Side-chain changes in a minibinder against the acetolactate synthase small subunit

The target was the small subunit of a bacterial acetolactate synthase.

Target sequence: MSVTNAAILKLTVKNHPGVLSHVCGLFARRAYNLEGVMVRPVRDASHLSRMWLLVNEEDRLIQLIRQTEKLADVISVEQHPMKGSAFEATQEYFI

Starting minibinder sequence: SAAEERARKLVELSEEALKELDEDFTPNPNNPFTATILRPLSPHSAEVLTVVRDGDRYTLTRRILPLQ

The two are predicted to dock like this:
């Protein structure tokens, strides 16, 4: 119930040290709740990674997206609707 | 082992999530799989799990990531 207007932000990023902490740190500094993050390398482009951010859709989200796009290692940000519950289920695996 | 079973379960959940998240994702047990999953703990830290399947070997590592 805590994610009622869920959205997924799909990022393509350069696979450099610190990129995960830079993205997550931006959301933390802006006090924008991240409900979860998944990261994987891009299959045929080893210098790139894909990140999926689970967020609630709030009025500030557009501004957060623009700021994320300006981070040095972030190539692109796309917003997608959340289509299922499996991503949320990975968050329950944390102890 | 218990640790290997936890890693296997997280791989299964991650693959299910990716089917929902990524139209180009097709699970293939013959290919190495890795995923990193993060949950924020506080404004200054997050818990990070990395799961790897390589052949029949499953590993899961956990770390705390400081946030700036």
């Amino acid at each position: 119930m805590s994610v009622t207007n869920a959205a997924i932000l799909k990022l393509t990023v350069k696979n450099h040290p610190g990129v995960l902490s830079h993205v997550c740190g931006l959301f933390a500094r802006r006090a924008y709740n991240l409900e979860g993050v998944m990261v994987r390398p891009v299959r045929d482009a080893s210098h790139l990674s894909r990140m999926w951010l689970l967020v609630n859709e709030e009025d500030r989200l557009i501004q957060l997206i623009r700021q994320t796009e300006k981070l040095a290692d972030v190539i692109s940000v796309e917003q997608h609707p959340m289509k299922g519950s499996a991503f949320e289920a990975t968050q329950e695996y944390f102890i | 082992s218990a640790a290997e079973e936890r890693a296997r379960k997280l791989v299964e959940l991650s693959e299910e999530a990716l089917k929902e998240l990524d139209e180009d994702f097709t699970p293939n047990p013959n290919n190495p799989f890795t995923a990193t999953i993060l949950r924020p703990l506080s404004p200054h830290s997050a818990e990070v799990l990395t799961v790897v399947r390589d052949g029949d070997r499953y590993t899961l590592t956990r770390r705390i990531l400081p946030l700036q």

All structures and effects described here came from computation, not from experiment.

E16R, in the binder's first helix, was predicted to be harmless, ranking about level with the starting design. Glutamate and arginine both lay against the target's Ala86. An alanine offers no charged partner, which may be why reversing the charge mattered so little. The starting design remained the current lead.

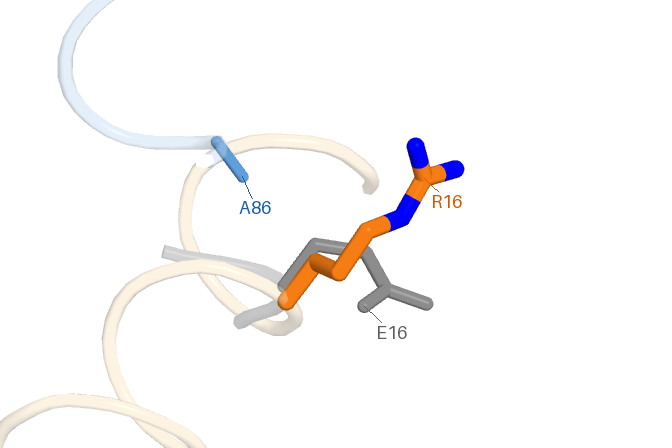
E16R beside the target's Ala86, with the old side chain gray, the new one orange and the target's residues blue. Only one of the repeated predictions is pictured each time, with dashes for its possible hydrogen bonds; the text goes by what most predictions agree on, which may be fewer bonds.

S14R/L18A, in the same helix, was predicted to be very harmful. The binder's Leu18 had rested on the target's Met38, Arg40 and Trp52, while its Ser14 only grazed Met38 and Thr90. The variant could not be placed reliably on the target. Lost hydrophobic bulk, crowding by the arginine, or both could have been responsible.

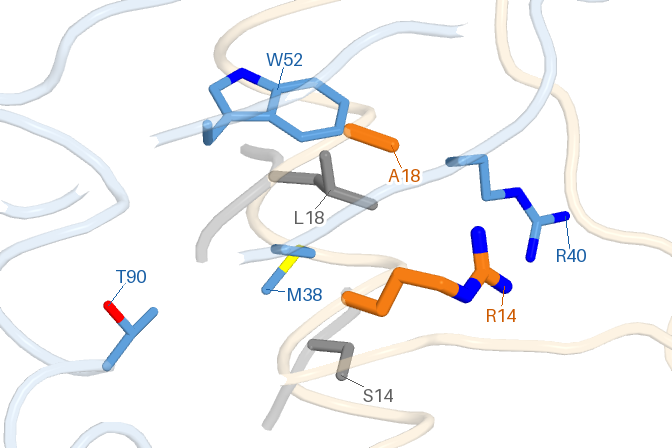
S14R/L18A with the target's Met38, Arg40, Trp52 and Thr90.

Pairing a helix change with one in the first strand, L21F/A35E also came out as very harmful in the prediction. The binder's Leu21 had nestled among the target's Ile8, Trp52 and Phe87, and its Ala35 against the target's Arg40. No dependable complex emerged. A rigid ring may fit the leucine's site poorly, but the glutamate could equally have been at fault.

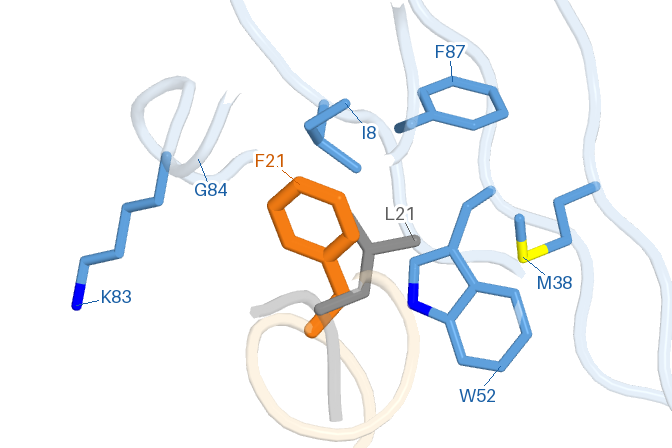
L21F among target residues including Ile8, Trp52 and Phe87.

L10R alone was predicted to be severely harmful. Leu10, in the binder's helix, had leaned on the target's Tyr93, and with arginine there the binder found no convincing position. Putting a charge where a nonpolar side chain had covered an aromatic ring was the likely cause.

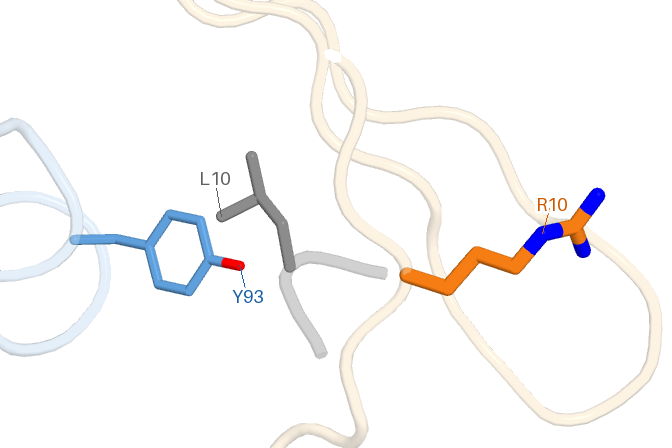
L10R laid onto the earlier design's pose, next to the target's Tyr93.

In the first strand, R39L was predicted to be harmful. The leucine kept the arginine's contact with the target's Phe94 and added Gln91. Nearby, the binder's Leu10 reached Phe94, but its Ile37 and Glu47 lost that ring, and its Pro40 left the target's Leu34. The branched side chain may have unsettled more packing than it supplied.

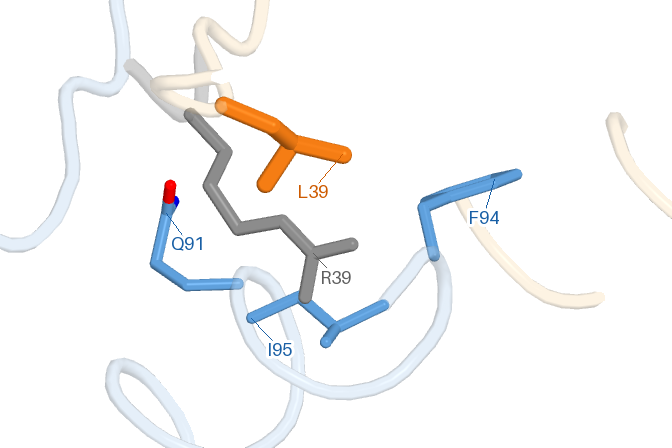
R39L with the target's Gln91, Phe94 and Ile95.

The prediction for R6P was strongly harmful. The binder's Arg6 had lain along the target's Tyr93, and the variant gave no trustworthy bound structure. Proline has neither arginine's reach nor the backbone NH used in helical hydrogen bonds, so it probably cost the contact and disturbed the helix.

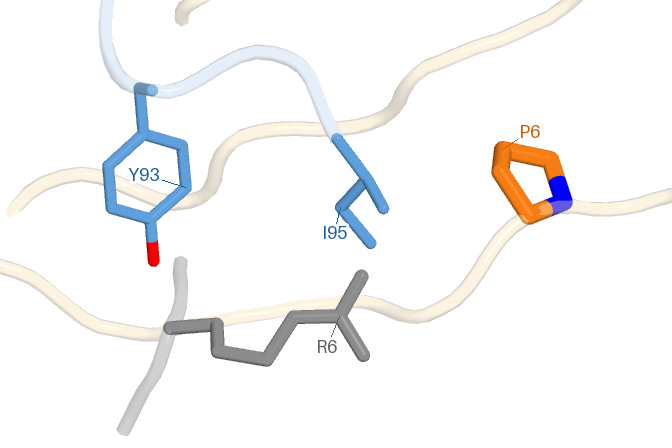
R6P superimposed on the earlier design's pose, with the target's Tyr93 and Ile95.

K9R, a conservative change in the helix, was predicted to be helpful, and this variant became the current lead. The lysine had sat against the target's Tyr93, whereas the arginine only brushed it, so the contacts did not explain the gain.

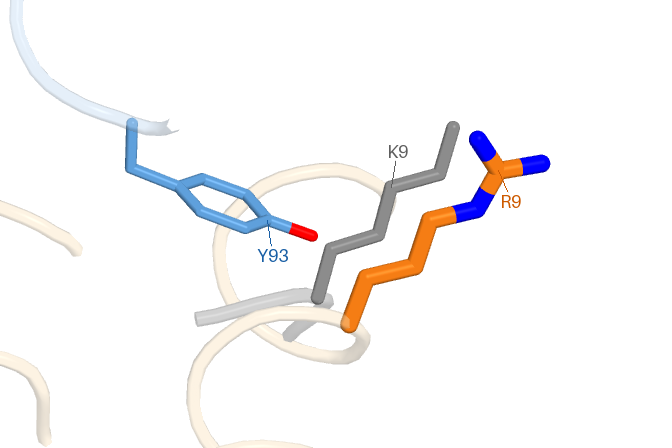
K9R next to the target's Tyr93.

Trimming a first-strand side chain with L38A was likewise predicted to be helpful, and the change was carried forward with K9R. The leucine had touched the target's Leu20, Cys24 and Val37. Alanine gave up that packing but preserved the main-chain hydrogen bond to Val37. Perhaps the smaller residue let the binder and target strands pair more comfortably, although the contacts showed only losses.

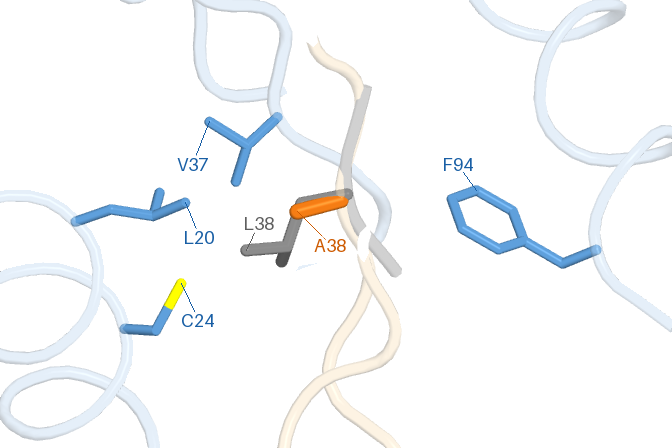
L38A with the target's Leu20, Cys24, Val37 and Phe94.

L65I, in the third strand, was predicted to be neutral and was not kept. Both isomers met the target's Leu20 and Ser21, suggesting that either shape suited this spot. The binder's Pro66 and Gln68 gained backbone hydrogen bonds to Ser21 while its Leu67 lost touch with that serine, for no net benefit.

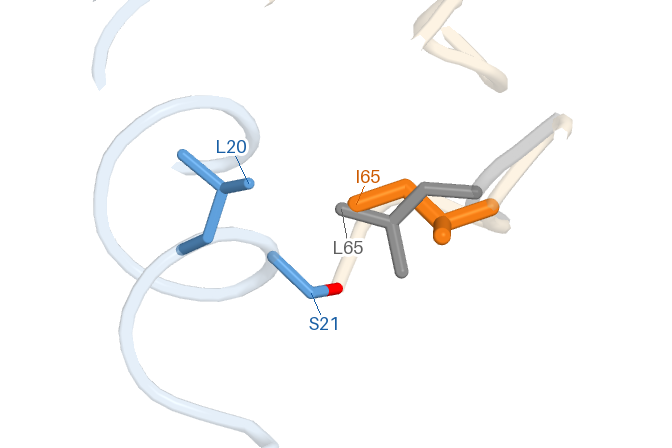
L65I beside the target's Leu20 and Ser21.

F25L/L49K, changing a loop and the second strand, was predicted to be highly harmful. In the current lead, Phe25 had covered the target's Arg40, and Leu49 had contacted the target's Tyr93 and Phe94. The variant had no reliable placement. A lysine in that aromatic patch was plausibly costly, but its effect could not be separated from the loss of the loop's ring.

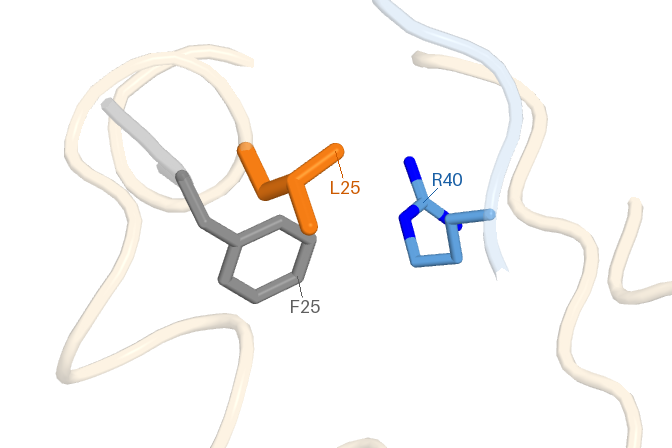
F25L laid onto the earlier design's pose, near the target's Arg40.

Two asparagines, introduced as L13N/A38N, were predicted to be very harmful. The binder's helical Leu13 had spanned the target's Ala86, Ala89, Thr90 and Tyr93, and its Ala38 had paired with the backbone of the target's Val37. No credible complex remained. Polar amides are costly to bury without hydrogen-bond partners, which could have applied at either site.

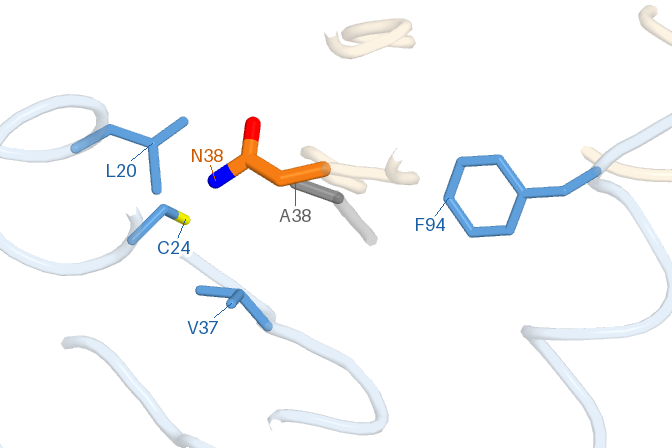
A38N on the earlier design's pose, with the target's Leu20, Cys24, Val37 and Phe94.

N31E/R39M was predicted to be helpful, and both changes entered the current lead. In a binder loop, Asn31 had lacked a steady partner, whereas Glu31 formed a salt bridge with the target's Arg43. The binder's Met39 kept the target's Phe94 and added Gln91. Leucine had reached the same pair in a harmful variant, so those contacts alone were no explanation. The gain may have come from the salt bridge, from flexible methionine sparing the neighbouring packing, or from both.

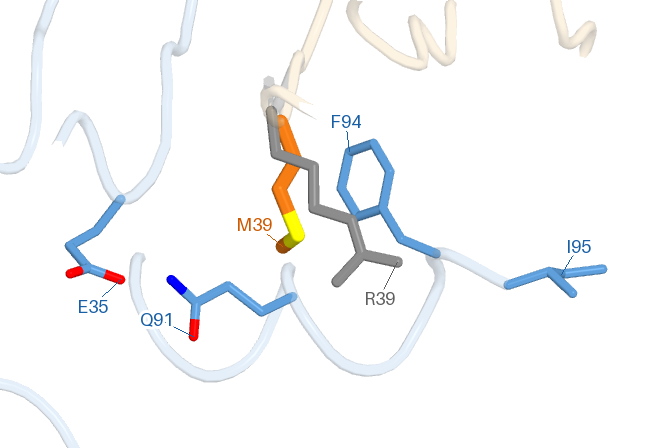
R39M with the target's Glu35, Gln91, Phe94 and Ile95.

Enlarging a helix side chain through L13F was harmful in the prediction. Of the leucine's target partners, Ala86, Ala89, Thr90 and Tyr93, phenylalanine retained only Tyr93. The binder's Ile37 also lost the target's Thr90, and its Gln68 lost the target's His22. The site apparently needed leucine's shape as well as its nonpolar character.

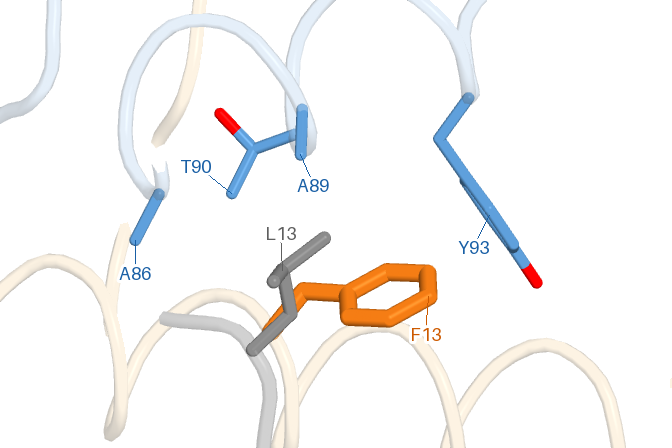
L13F with the target's Ala86, Ala89, Thr90 and Tyr93.

I37S, in the first strand, was predicted to be harmless, leaving the current lead in place. Serine still touched the target's Phe94 but no longer Met38 or Thr90. The target's Arg40 traded its contacts with the binder's Phe33, Thr34 and Ala35 for packing with Phe25 and a salt bridge to Asp22, which may have offset the loss.

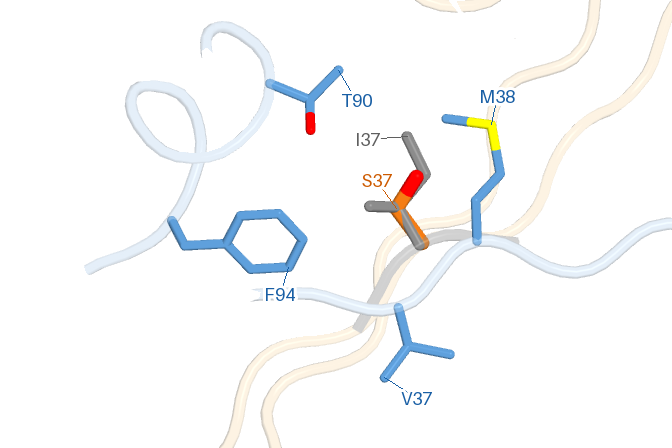
I37S with the target's Val37, Met38, Thr90 and Phe94.

Back in the helix, S14F was predicted to be harmful. The ring pressed on the target's Met38, which serine had scarcely reached, and some contacts formed elsewhere. However, the binder's Glu20 lost its hydrogen bond to the backbone of the target's Ala86, and its Ala35 and Met39 parted from the target's Arg40 and Gln91, respectively. The added bulk may have shifted the binder's seating.

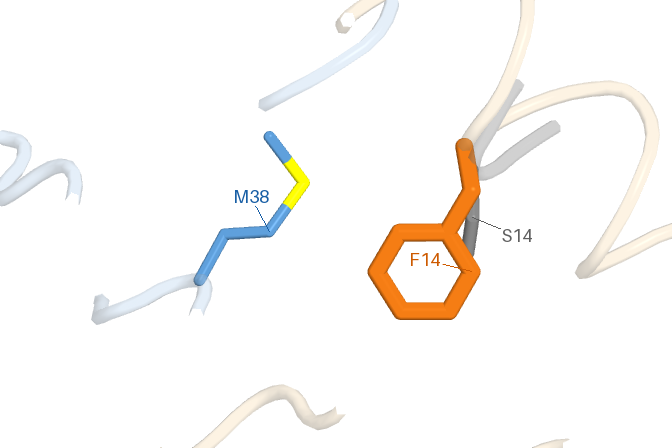
S14F beside the target's Met38.

Combined with a change at the binder's C-terminus as S14F/Q68S, the same phenylalanine gave a variant predicted to be very harmful. It again met the target's Met38, and the binder's Leu13 and Glu20 lost contacts with the target's Ala86. Ser68 kept the backbone hydrogen bond to the target's Arg29 but lacked glutamine's packing and hydrogen bond with His22. Since S14F alone did less damage, the longer glutamine probably contributed, at least in this setting.

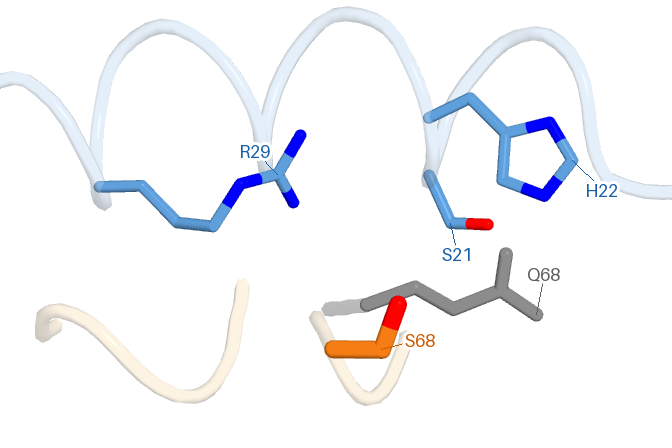
Q68S with the target's Ser21, His22 and Arg29.

E20Y/I37L, in the helix and first strand, was predicted to be helpful, and both changes were kept. Tyrosine stayed against the target's Lys83 but gave up glutamate's contact with Gly84 and hydrogen bond to Ala86. Leucine retained isoleucine's target partners, Met38, Thr90 and Phe94. The binder's Ala38 now reached the target's Leu20 and Val37, and its Glu47 reached the target's Ile95. This suggested a closer fit of the strands, though neither change could be credited alone.

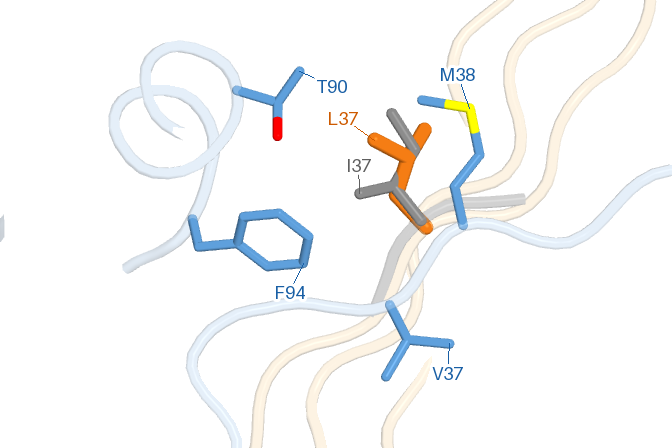
I37L with the target's Val37, Met38, Thr90 and Phe94.

The best design overall carried K9R/E20Y/N31E/I37L/L38A/R39M. It was predicted to be far better than the starting design, and its interface was modelled with confidence.

Final sequence: SAAEERARRLVELSEEALKYLDEDFTPNPNEPFTATLAMPLSPHSAEVLTVVRDGDRYTLTRRILPLQ

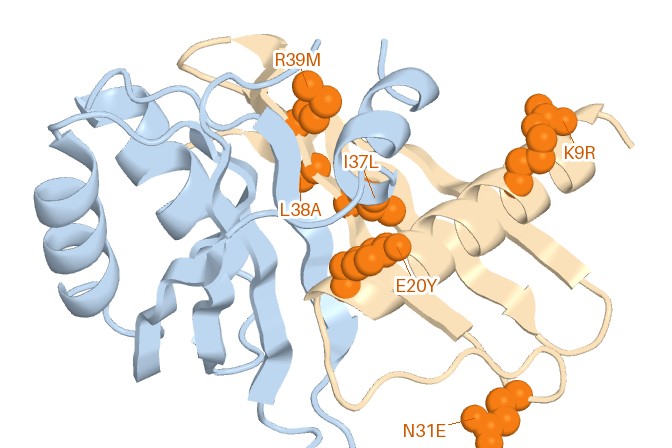
The whole final complex, with the target pale blue, the binder pale orange and the side chains that differ from the start as orange spheres.

The predictions favored a binder helix with a leucine-rich face: Leu10 and Leu13 against the target helix bearing Thr90 and Tyr93, and Leu18 and Leu21 around the target's Trp52. The binder's Arg6 also lay on Tyr93, and arginine was preferred to lysine at position 9. Support for the leucines at 18 and 21, like that for the binder's Phe25 and Leu49, came only from contacts and paired changes.

They also favored a binder strand joined through the backbone of Thr36 and Ala38 to the target's Val39 and Val37, with a small side chain at binder position 38. The best design set Leu37 and Met39 against the target's Phe94, although position 37 tolerated serine, and kept Gln68 by the target's His22. Its Tyr20 and Glu31 were never tested singly, and the Glu31 salt bridge was absent from the final interface.

On the binder, the predictions argued against proline at 6, arginine at 10, phenylalanine at 13 or 14 and leucine at 39, and more tentatively against polar or charged residues at 13, 38 and 49. Across the nonpolar parts of this target, they favored side chains of fitting size and shape over added bulk.